The target is a cold shock domain-containing protein from bacteria of the candidate phyla, and the sequence may represent just one domain. Its site combines an acidic loop, short helical segments and exposed aromatic side chains.

Target: MKGIIKKLSENGFGFITPDNGGKDVFFHANDVADEGFKSLQEGDAVMFQMGESPKGPKATDVKVAGAETSAEAEAAPSEESSEE

Starting antibody Fv: VH: QVQLTESGPGLVAPSQSLSITCTVSGFSLSGSAIHWVRQPPGKGLEWLVVIQSRRPPDYNSALKSRLSISKDNSKSQVFLKMNSLQTDDTAMYYCARRYKRDYWGQGTTLTVSS VL: DIELTQSPATLSVTPGDSVSLSCRASQSVIVFLHWYQQKSHESPRLLIKYISYRASGIPSRFSGSGSGTDFTLSINSVETEDFGMYFCQQILGDSRTFGGGTKLEIK

This is the structural model for those sequences.
Amino acid sequence: MKGIIKKLSENGFGFITPDNGGKDVFFHANDVADEGFKSLQEGDAVMFQMGESPKGPKATDVKVAGAETSAEAEAAPSEESSEE
Amino acid sequence: QVQLTESGPGLVAPSQSLSITCTVSGFSLSGSAIHWVRQPPGKGLEWLVVIQSRRPPDYNSALKSRLSISKDNSKSQVFLKMNSLQTDDTAMYYCARRYKRDYWGQGTTLTVSS
Amino acid sequence: DIELTQSPATLSVTPGDSVSLSCRASQSVIVFLHWYQQKSHESPRLLIKYISYRASGIPSRFSGSGSGTDFTLSINSVETEDFGMYFCQQILGDSRTFGGGTKLEIK
Repeated sequence: MKGIIKKLSENGFGFITPDNGGKDVFFHANDVADEGFKSLQEGDAVMFQMGESPKGPKATDVKVAGAETSAEAEAAPSEESSEE
Repeated sequence: QVQLTESGPGLVAPSQSLSITCTVSGFSLSGSAIHWVRQPPGKGLEWLVVIQSRRPPDYNSALKSRLSISKDNSKSQVFLKMNSLQTDDTAMYYCARRYKRDYWGQGTTLTVSS
Repeated sequence: DIELTQSPATLSVTPGDSVSLSCRASQSVIVFLHWYQQKSHESPRLLIKYISYRASGIPSRFSGSGSGTDFTLSINSVETEDFGMYFCQQILGDSRTFGGGTKLEIK
């Protein structure tokens, strides 16, 4: 999915406005890929995936749109994310 | 697969300048942040610098006057430069990429000795 | 710079013990604290991000807690592969400082 960074909190979270006009989506700094949370600015175009949290839906794998391919990181994580 | 490999001169005389190279593969450098961390023999970790595409580099404040960092995206290389080397700059030097998990190079040893 | 003080410097335990490693910051780092493991002759390995989030591939016996200036890495039922060095790192400041480390060694 694509969206725009609407808010960044110094407390390590933010909100994305989806390009498709949906409600703003929460994300935690831990769910930011690539250059990490400190590299984001309000108004950045991002790509993300919908995930779940105890408090409802959240964005995961948050990346700046037009950054180098997001697929580069998927080769390893699936085996490790299923580690038991 | 993601890989990072450090390379450098190994041995350098005091007061000289140094360039250490981090060569990356399995991901695009232009959208990534690359960190440098060093570890003197038998001691802890010291963070040095991060190069990032959307912000200026951040430097270890104690070393900032002697450090610079650059990259060549077409060669998938990051260059760490350190001026005015001293014997206490002797250490293992690592480059690392942060993602869902960290990826680290194996490190390269720099010895500063006369 | 934000200084991180880790204690104890060395912790000697028997496999199966549960342990806690302390990291204290000279000023609040909010949530911007990571934990690393380093075994002999190996590169560091990220364990915990943002106080409490295990990195990919890290066993559930590792957990992190704390807030502000006081942080704890807990290892429930230490295994033989867990012996080595543990470092905390703050990433709030521009200078992303490591702590001095805690050595976890076999008793």

All structures and binding outcomes here were computed, with no experimental measurements behind them. Numbering is sequential along each chain and follows no antibody scheme.

Initially, VH met the target's acidic Asp34, Glu35 and Asp44, while VL covered target Asn11, His28 to Asn30, Phe37 and Lys38. Each mutant was made from, and compared with, the best design so far, called the incumbent.

## Mutant 1

With VH p.Tyr103Leu + VL p.Phe32Ala, predicted affinity fell sharply. Neither residue at VH 103 made a steady contact. VL Phe32 had rested against target Phe37, whereas alanine held no contact, so the missing ring was the likelier cause. The starting design remained the incumbent.

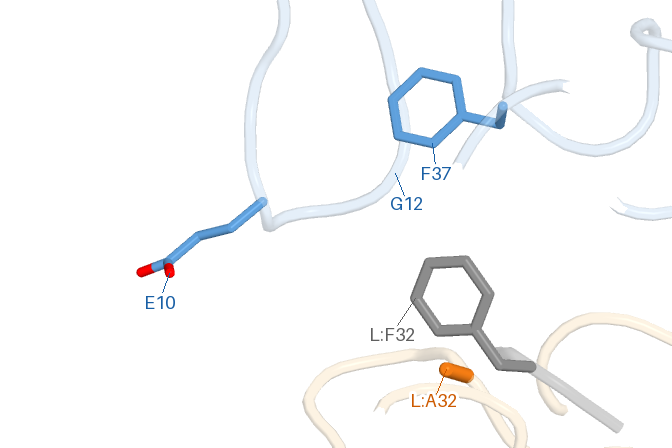
VL p.Phe32Ala beside target Glu10, Gly12 and Phe37, with the old side chain gray, the new one orange and target residues blue. In every panel, a dashed line is a polar contact in that particular model; the text follows the consensus of the predictions, so the two can differ.

## Mutant 2

VH p.Gly26Arg + VL p.Ile91Tyr was predicted to weaken binding. VH Arg26 found no stable partner. VL Tyr91 kept the backbone hydrogen bond to target Lys38 and added packing and a hydrogen bond with Glu35 as the pose shifted. These gains left the decline unexplained.

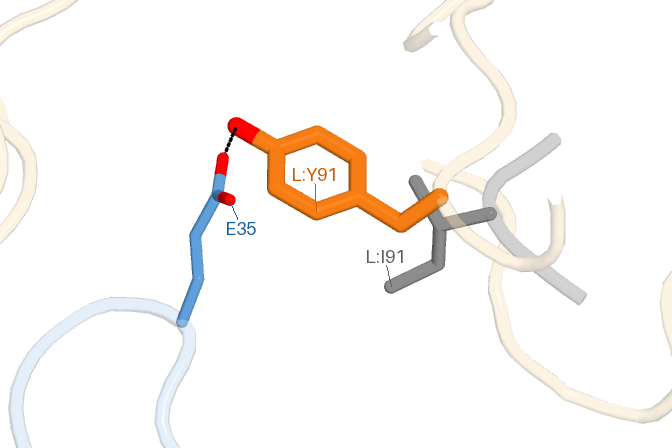
VL p.Ile91Tyr with target Glu35.

## Mutant 3

Predicted affinity rose with VH p.Arg98Lys + VL p.Gly93Ala, which became the incumbent. In CDR-H3, Arg98 had only grazed target Asp34. In the shifted pose, lysine lay against target Glu35, forming a salt bridge and a hydrogen bond between backbones. VL Ala93 preserved the backbone bond to target Lys38. Engaging Glu35 plausibly helped, although neither replacement was tested alone.

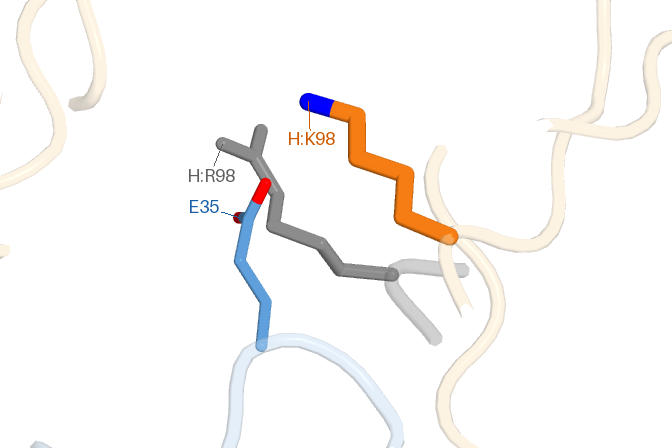
VH p.Arg98Lys with target Glu35.

## Mutant 4

VH p.Tyr99Ile + VL p.Tyr53Trp was a far poorer predicted binder. VH Ile99 still lay against target Ala33 and Asp34 and also reached Glu35, but it lost tyrosine's hydrogen bonds to Asp61 and Lys63. VL Trp53 kept contact with target His28 and Asn30. A nonpolar side chain beside the acidic loop, or tryptophan's bulk, may have been costly.

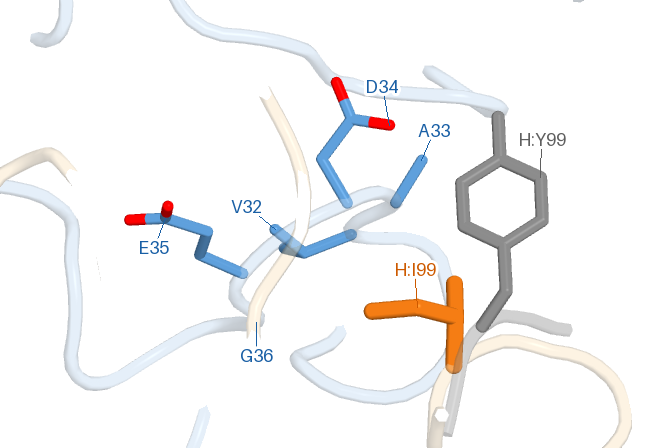
VH p.Tyr99Ile near target Val32 to Gly36, with the old binder overlaid on the new pose.

## Mutant 5

VH p.Arg55Asn + VH p.Tyr99Pro was computed to be unfavorable. In CDR-H2, Arg55 had leaned on target Ser39, which asparagine scarcely reached. VH Pro99 gave up tyrosine's packing and hydrogen bonds and merely brushed target Asp34. Either loss could have contributed.

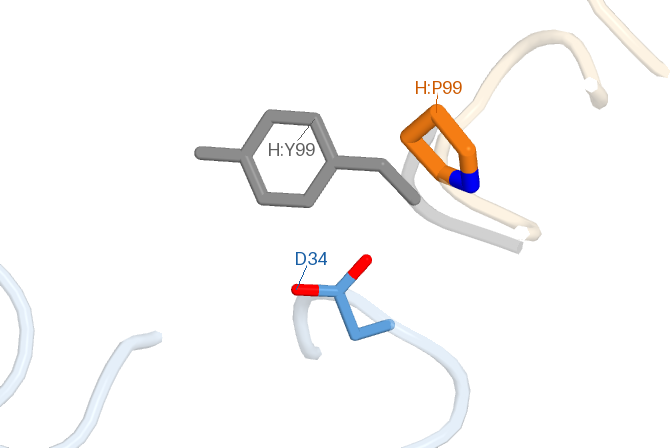
VH p.Tyr99Pro near target Asp34, with the old binder overlaid on the new pose.

## Mutant 6

Predicted affinity was lower for VH p.Arg55Asp + VL p.Ile30Arg. VH Asp55 hydrogen-bonded to target Ser39, while VL residue 30 moved from target Asn11 to Glu10 without forming a salt bridge. Reversing the charge at VH 55 may have suited this acidic target poorly, despite the new bond.

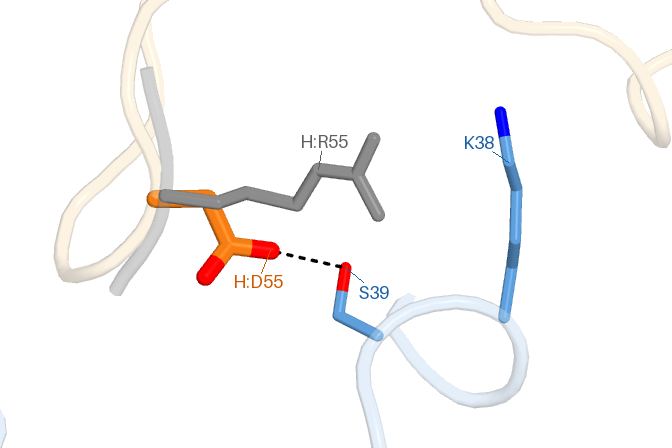
VH p.Arg55Asp with target Lys38 and Ser39.

## Mutant 7

VL p.Ile30Leu + VL p.Phe32Asp, both in CDR-L1, gave a poorer predicted binder. Leucine met target Glu10 instead of Asn11, and aspartate lost the ring's contacts with target Gly12 and Phe37. VL Ala93 also lost its bond to target Lys38. As with alanine at VL 32, removing aromatic packing was a plausible cost.

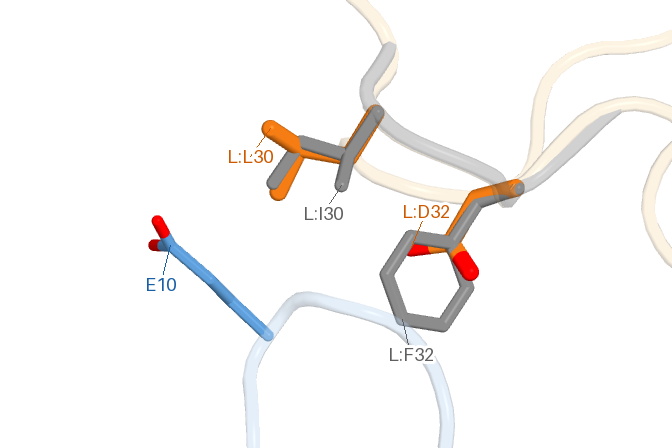
VL p.Ile30Leu + VL p.Phe32Asp near target Glu10, with the old binder overlaid on the new pose.

## Mutant 8

Predicted affinity fell with VH p.Arg55Gln + VL p.Tyr53Leu. Glutamine maintained contact with target Ser39 but carried no charge. In CDR-L2, leucine retained target Asn30 and lost His28, suggesting that a ring spanned the pair better. New contacts between VH Arg54 and target Ala67 did not compensate.

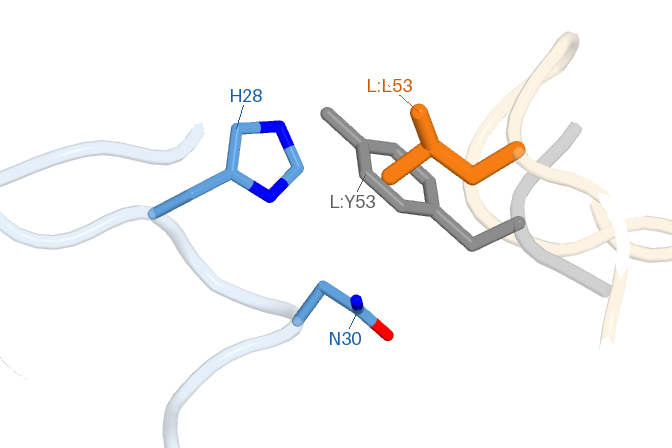
VL p.Tyr53Leu with target His28 and Asn30.

## Mutant 9

VH p.Arg55Glu + VL p.Ile30Tyr was predicted to weaken binding greatly. Glutamate still touched target Ser39, and tyrosine traded target Asn11 for Glu10. This echoed the charge reversal and CDR-L1 shift of mutant 6, though the contacts did not explain the larger penalty.

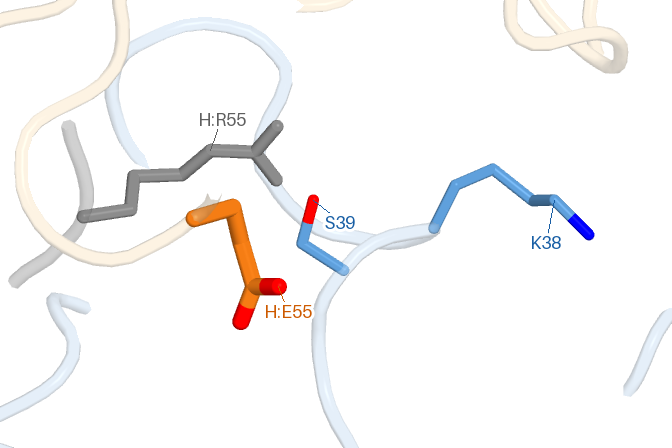
VH p.Arg55Glu with target Lys38 and Ser39.

## Mutant 10

For VH p.Lys98Arg + VL p.Val31Thr, predicted affinity was lower. Arginine retained the packing and salt bridge with target Glu35, but the bond between backbones disappeared. VL Thr31, like valine, only skimmed the target. Positive charge alone therefore seemed not to account for lysine's role at VH 98.

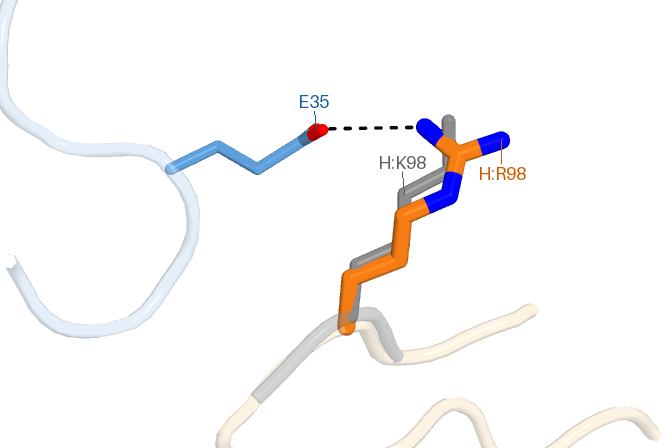
VH p.Lys98Arg near target Glu35, with the old binder overlaid on the new pose.

## Mutant 11

VH p.Ser53Arg + VL p.Phe32Asp was computed to be highly unfavorable. The complex could not be modelled reliably, so its contacts were unknown. VH Ser53 had lacked a steady partner in the incumbent, while VL Phe32 had covered target Gly12 and Phe37. Losing that ring, perhaps with crowding from arginine, was a tentative explanation.

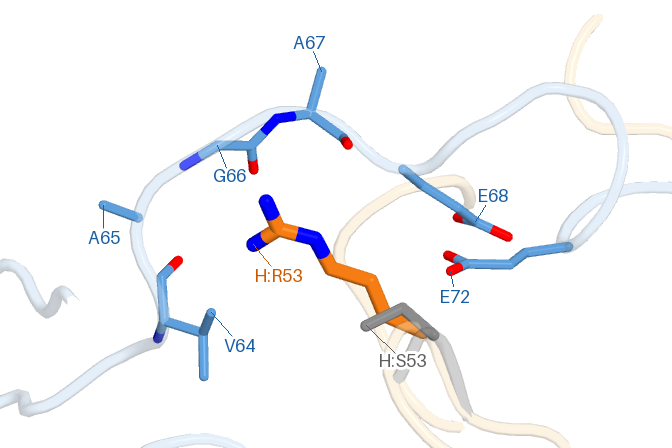
VH p.Ser53Arg overlaid on the incumbent's pose, near target Val64 to Glu68 and Glu72.

## Mutant 12

VH p.Lys98Arg + VL p.Tyr53His was a poorer predicted binder. Histidine preserved the contacts with target His28 and Asn30. Arginine again kept the salt bridge to target Glu35 but lost the backbone bond. Two declines with different accompanying replacements suggested a preference for lysine.

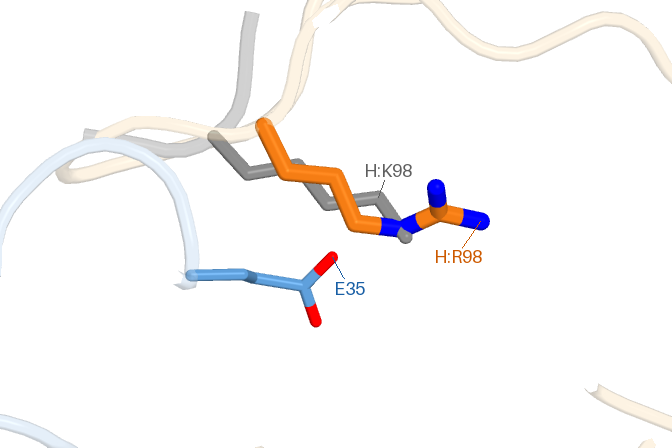
VH p.Lys98Arg with target Glu35.

## Mutant 13

With VH p.Tyr99Lys + VL p.Asp94Gln, predicted affinity fell. Lysine exchanged tyrosine's contacts for a salt bridge to target Asp34 and packing against Glu84. In CDR-L3, neutral Gln94 lost aspartate's salt bridge to target Lys38, and VH Arg55 left target Ser39. The losses apparently outweighed the new charge pair.

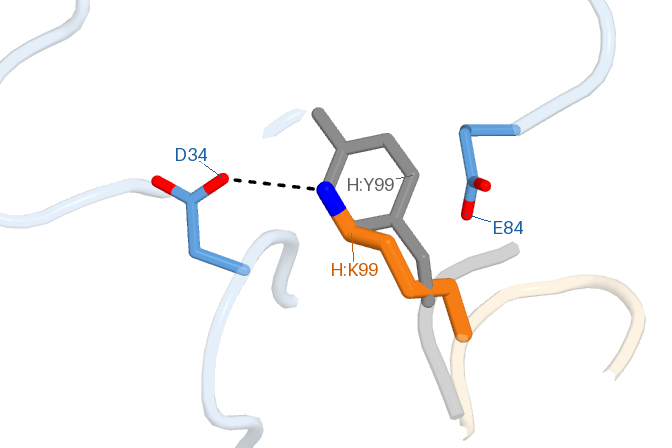
VH p.Tyr99Lys near target Asp34 and Glu84, with the old binder overlaid on the new pose.

## Mutant 14

VH p.Tyr99Asp + VL p.Tyr53Phe was predicted to strengthen binding, and both replacements were carried forward. VH Asp99 gave up the bonds to target Asp61 and Lys63 but hydrogen-bonded to the backbone of Asp34. That bond may have offset the closeness of two negative side chains. VL Phe53 still covered target His28 and Asn30 without a hydroxyl. Neither replacement's contribution was isolated.

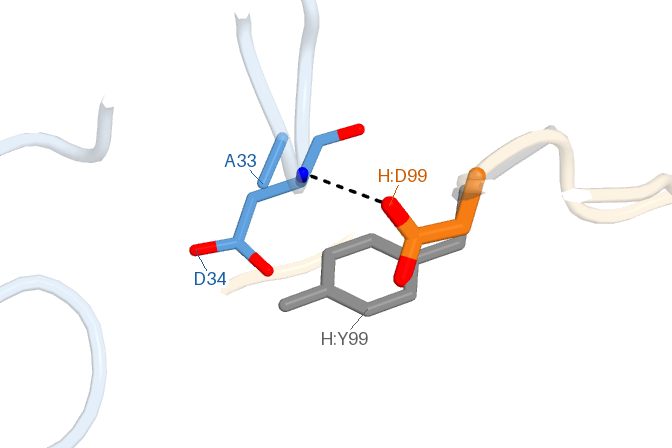
VH p.Tyr99Asp near target Ala33 and Asp34, with the old binder overlaid on the new pose.

## Mutant 15

Predicted affinity was much lower with VH p.Ala33Asn + VL p.Lys49Glu. In CDR-H1, asparagine swapped alanine's packing against target Glu35 for a bond to the Asp34 backbone. In the VL framework, glutamate pressed against target Asn30, which lysine had lightly touched. Disturbed packing or added negative charge could have been responsible.

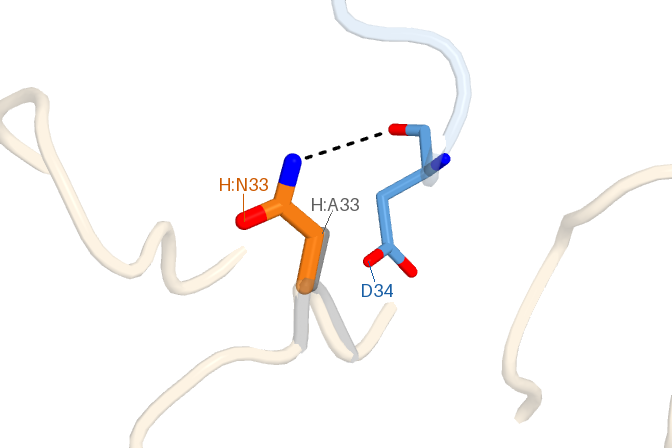
VH p.Ala33Asn near target Asp34, with the old binder overlaid on the new pose.

## Mutant 16

VL p.Val31Ile + VL p.Leu92Lys was a better predicted binder and became the incumbent. Isoleucine, one carbon larger, settled against target Asn11 and Gly12, which valine had hardly reached. VL Lys92 kept the backbone bond to target Lys38, while VL Ala93 lost its own and VL Arg96 gained packing there. Closer fit and added positive charge may both have helped.

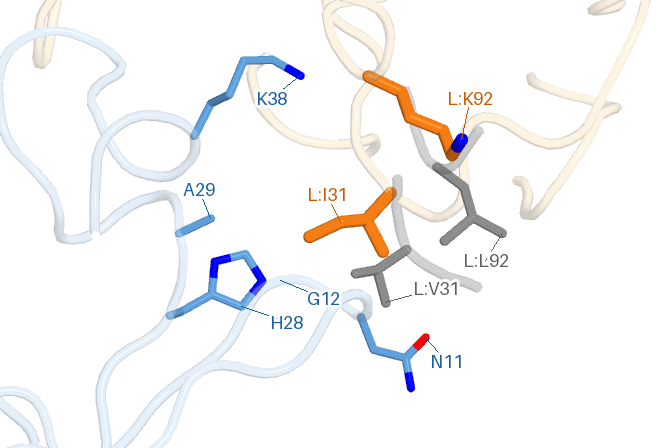
VL p.Val31Ile + VL p.Leu92Lys with target Asn11, Gly12, His28, Ala29 and Lys38.

## Mutant 17

VH p.Asp99Asn + VL p.Phe32Tyr left predicted affinity essentially unchanged, and the incumbent stayed. Asparagine preserved the bond to the target's Asp34 backbone. Tyrosine left target Phe37 but hydrogen-bonded to the backbones of Glu10 and Gly12. Target Glu35 gained contacts with VH Ala33 and Ser53 while losing its salt bridge to VH Lys98 and its bond to VL His34. Gains and losses seemingly balanced.

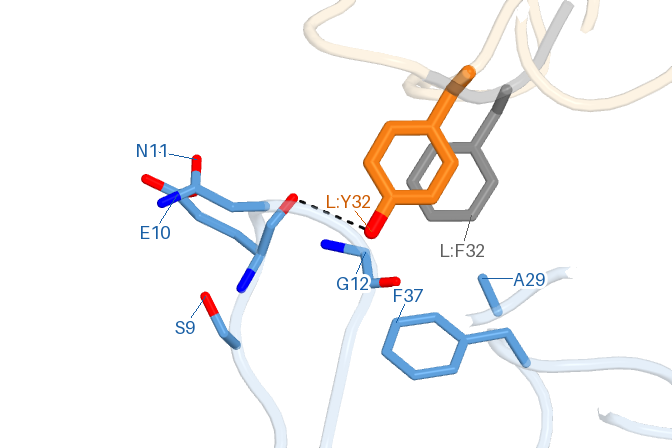
VL p.Phe32Tyr with target Ser9 to Gly12, Ala29 and Phe37.

## The design and its lessons

Mutant 16 was best overall, with far higher predicted affinity than the start and a confidently modelled interface. It carried p.Arg98Lys + p.Tyr99Asp in VH and p.Val31Ile + p.Tyr53Phe + p.Leu92Lys + p.Gly93Ala in VL.

Final design: VH: QVQLTESGPGLVAPSQSLSITCTVSGFSLSGSAIHWVRQPPGKGLEWLVVIQSRRPPDYNSALKSRLSISKDNSKSQVFLKMNSLQTDDTAMYYCARKDKRDYWGQGTTLTVSS VL: DIELTQSPATLSVTPGDSVSLSCRASQSVIIFLHWYQQKSHESPRLLIKYISFRASGIPSRFSGSGSGTDFTLSINSVETEDFGMYFCQQIKADSRTFGGGTKLEIK

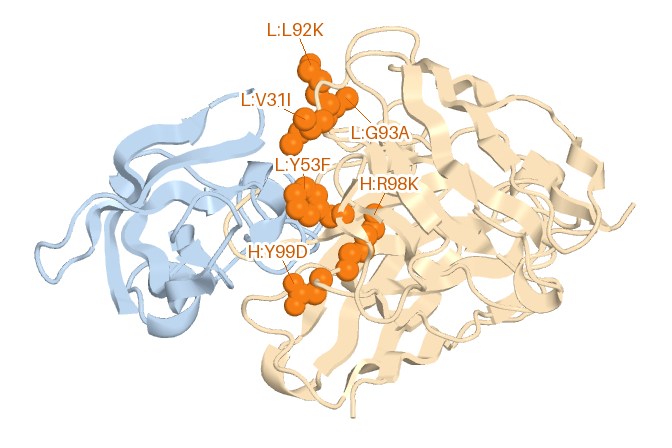
The final complex, with the target pale blue, the binder pale orange and side chains that differ from the start as orange spheres.

Because replacements always came in pairs, preferences at single positions remain inferences. The predictions favored basic VH residues facing the target's acids: Arg54, Arg97, Lys98 and Lys100 paired with target Asp44, Asp34, Glu35 and Asp61, respectively. Of these, only position 98 was varied, and designs with lysine fared better. At VH 99, they favored a short polar side chain, aspartate or asparagine, bonded to the target's Asp34 backbone.

In VL, the predictions favored isoleucines at 30 and 31 against target Asn11, an aromatic ring at 32 near target Gly12, Tyr50 and Phe53 over target His28 and Asn30, and Asp94 opposite target Lys38. They argued against removing the ring at VL 32, replacing VL Ile30, or introducing acids at VH 55 or VL 49.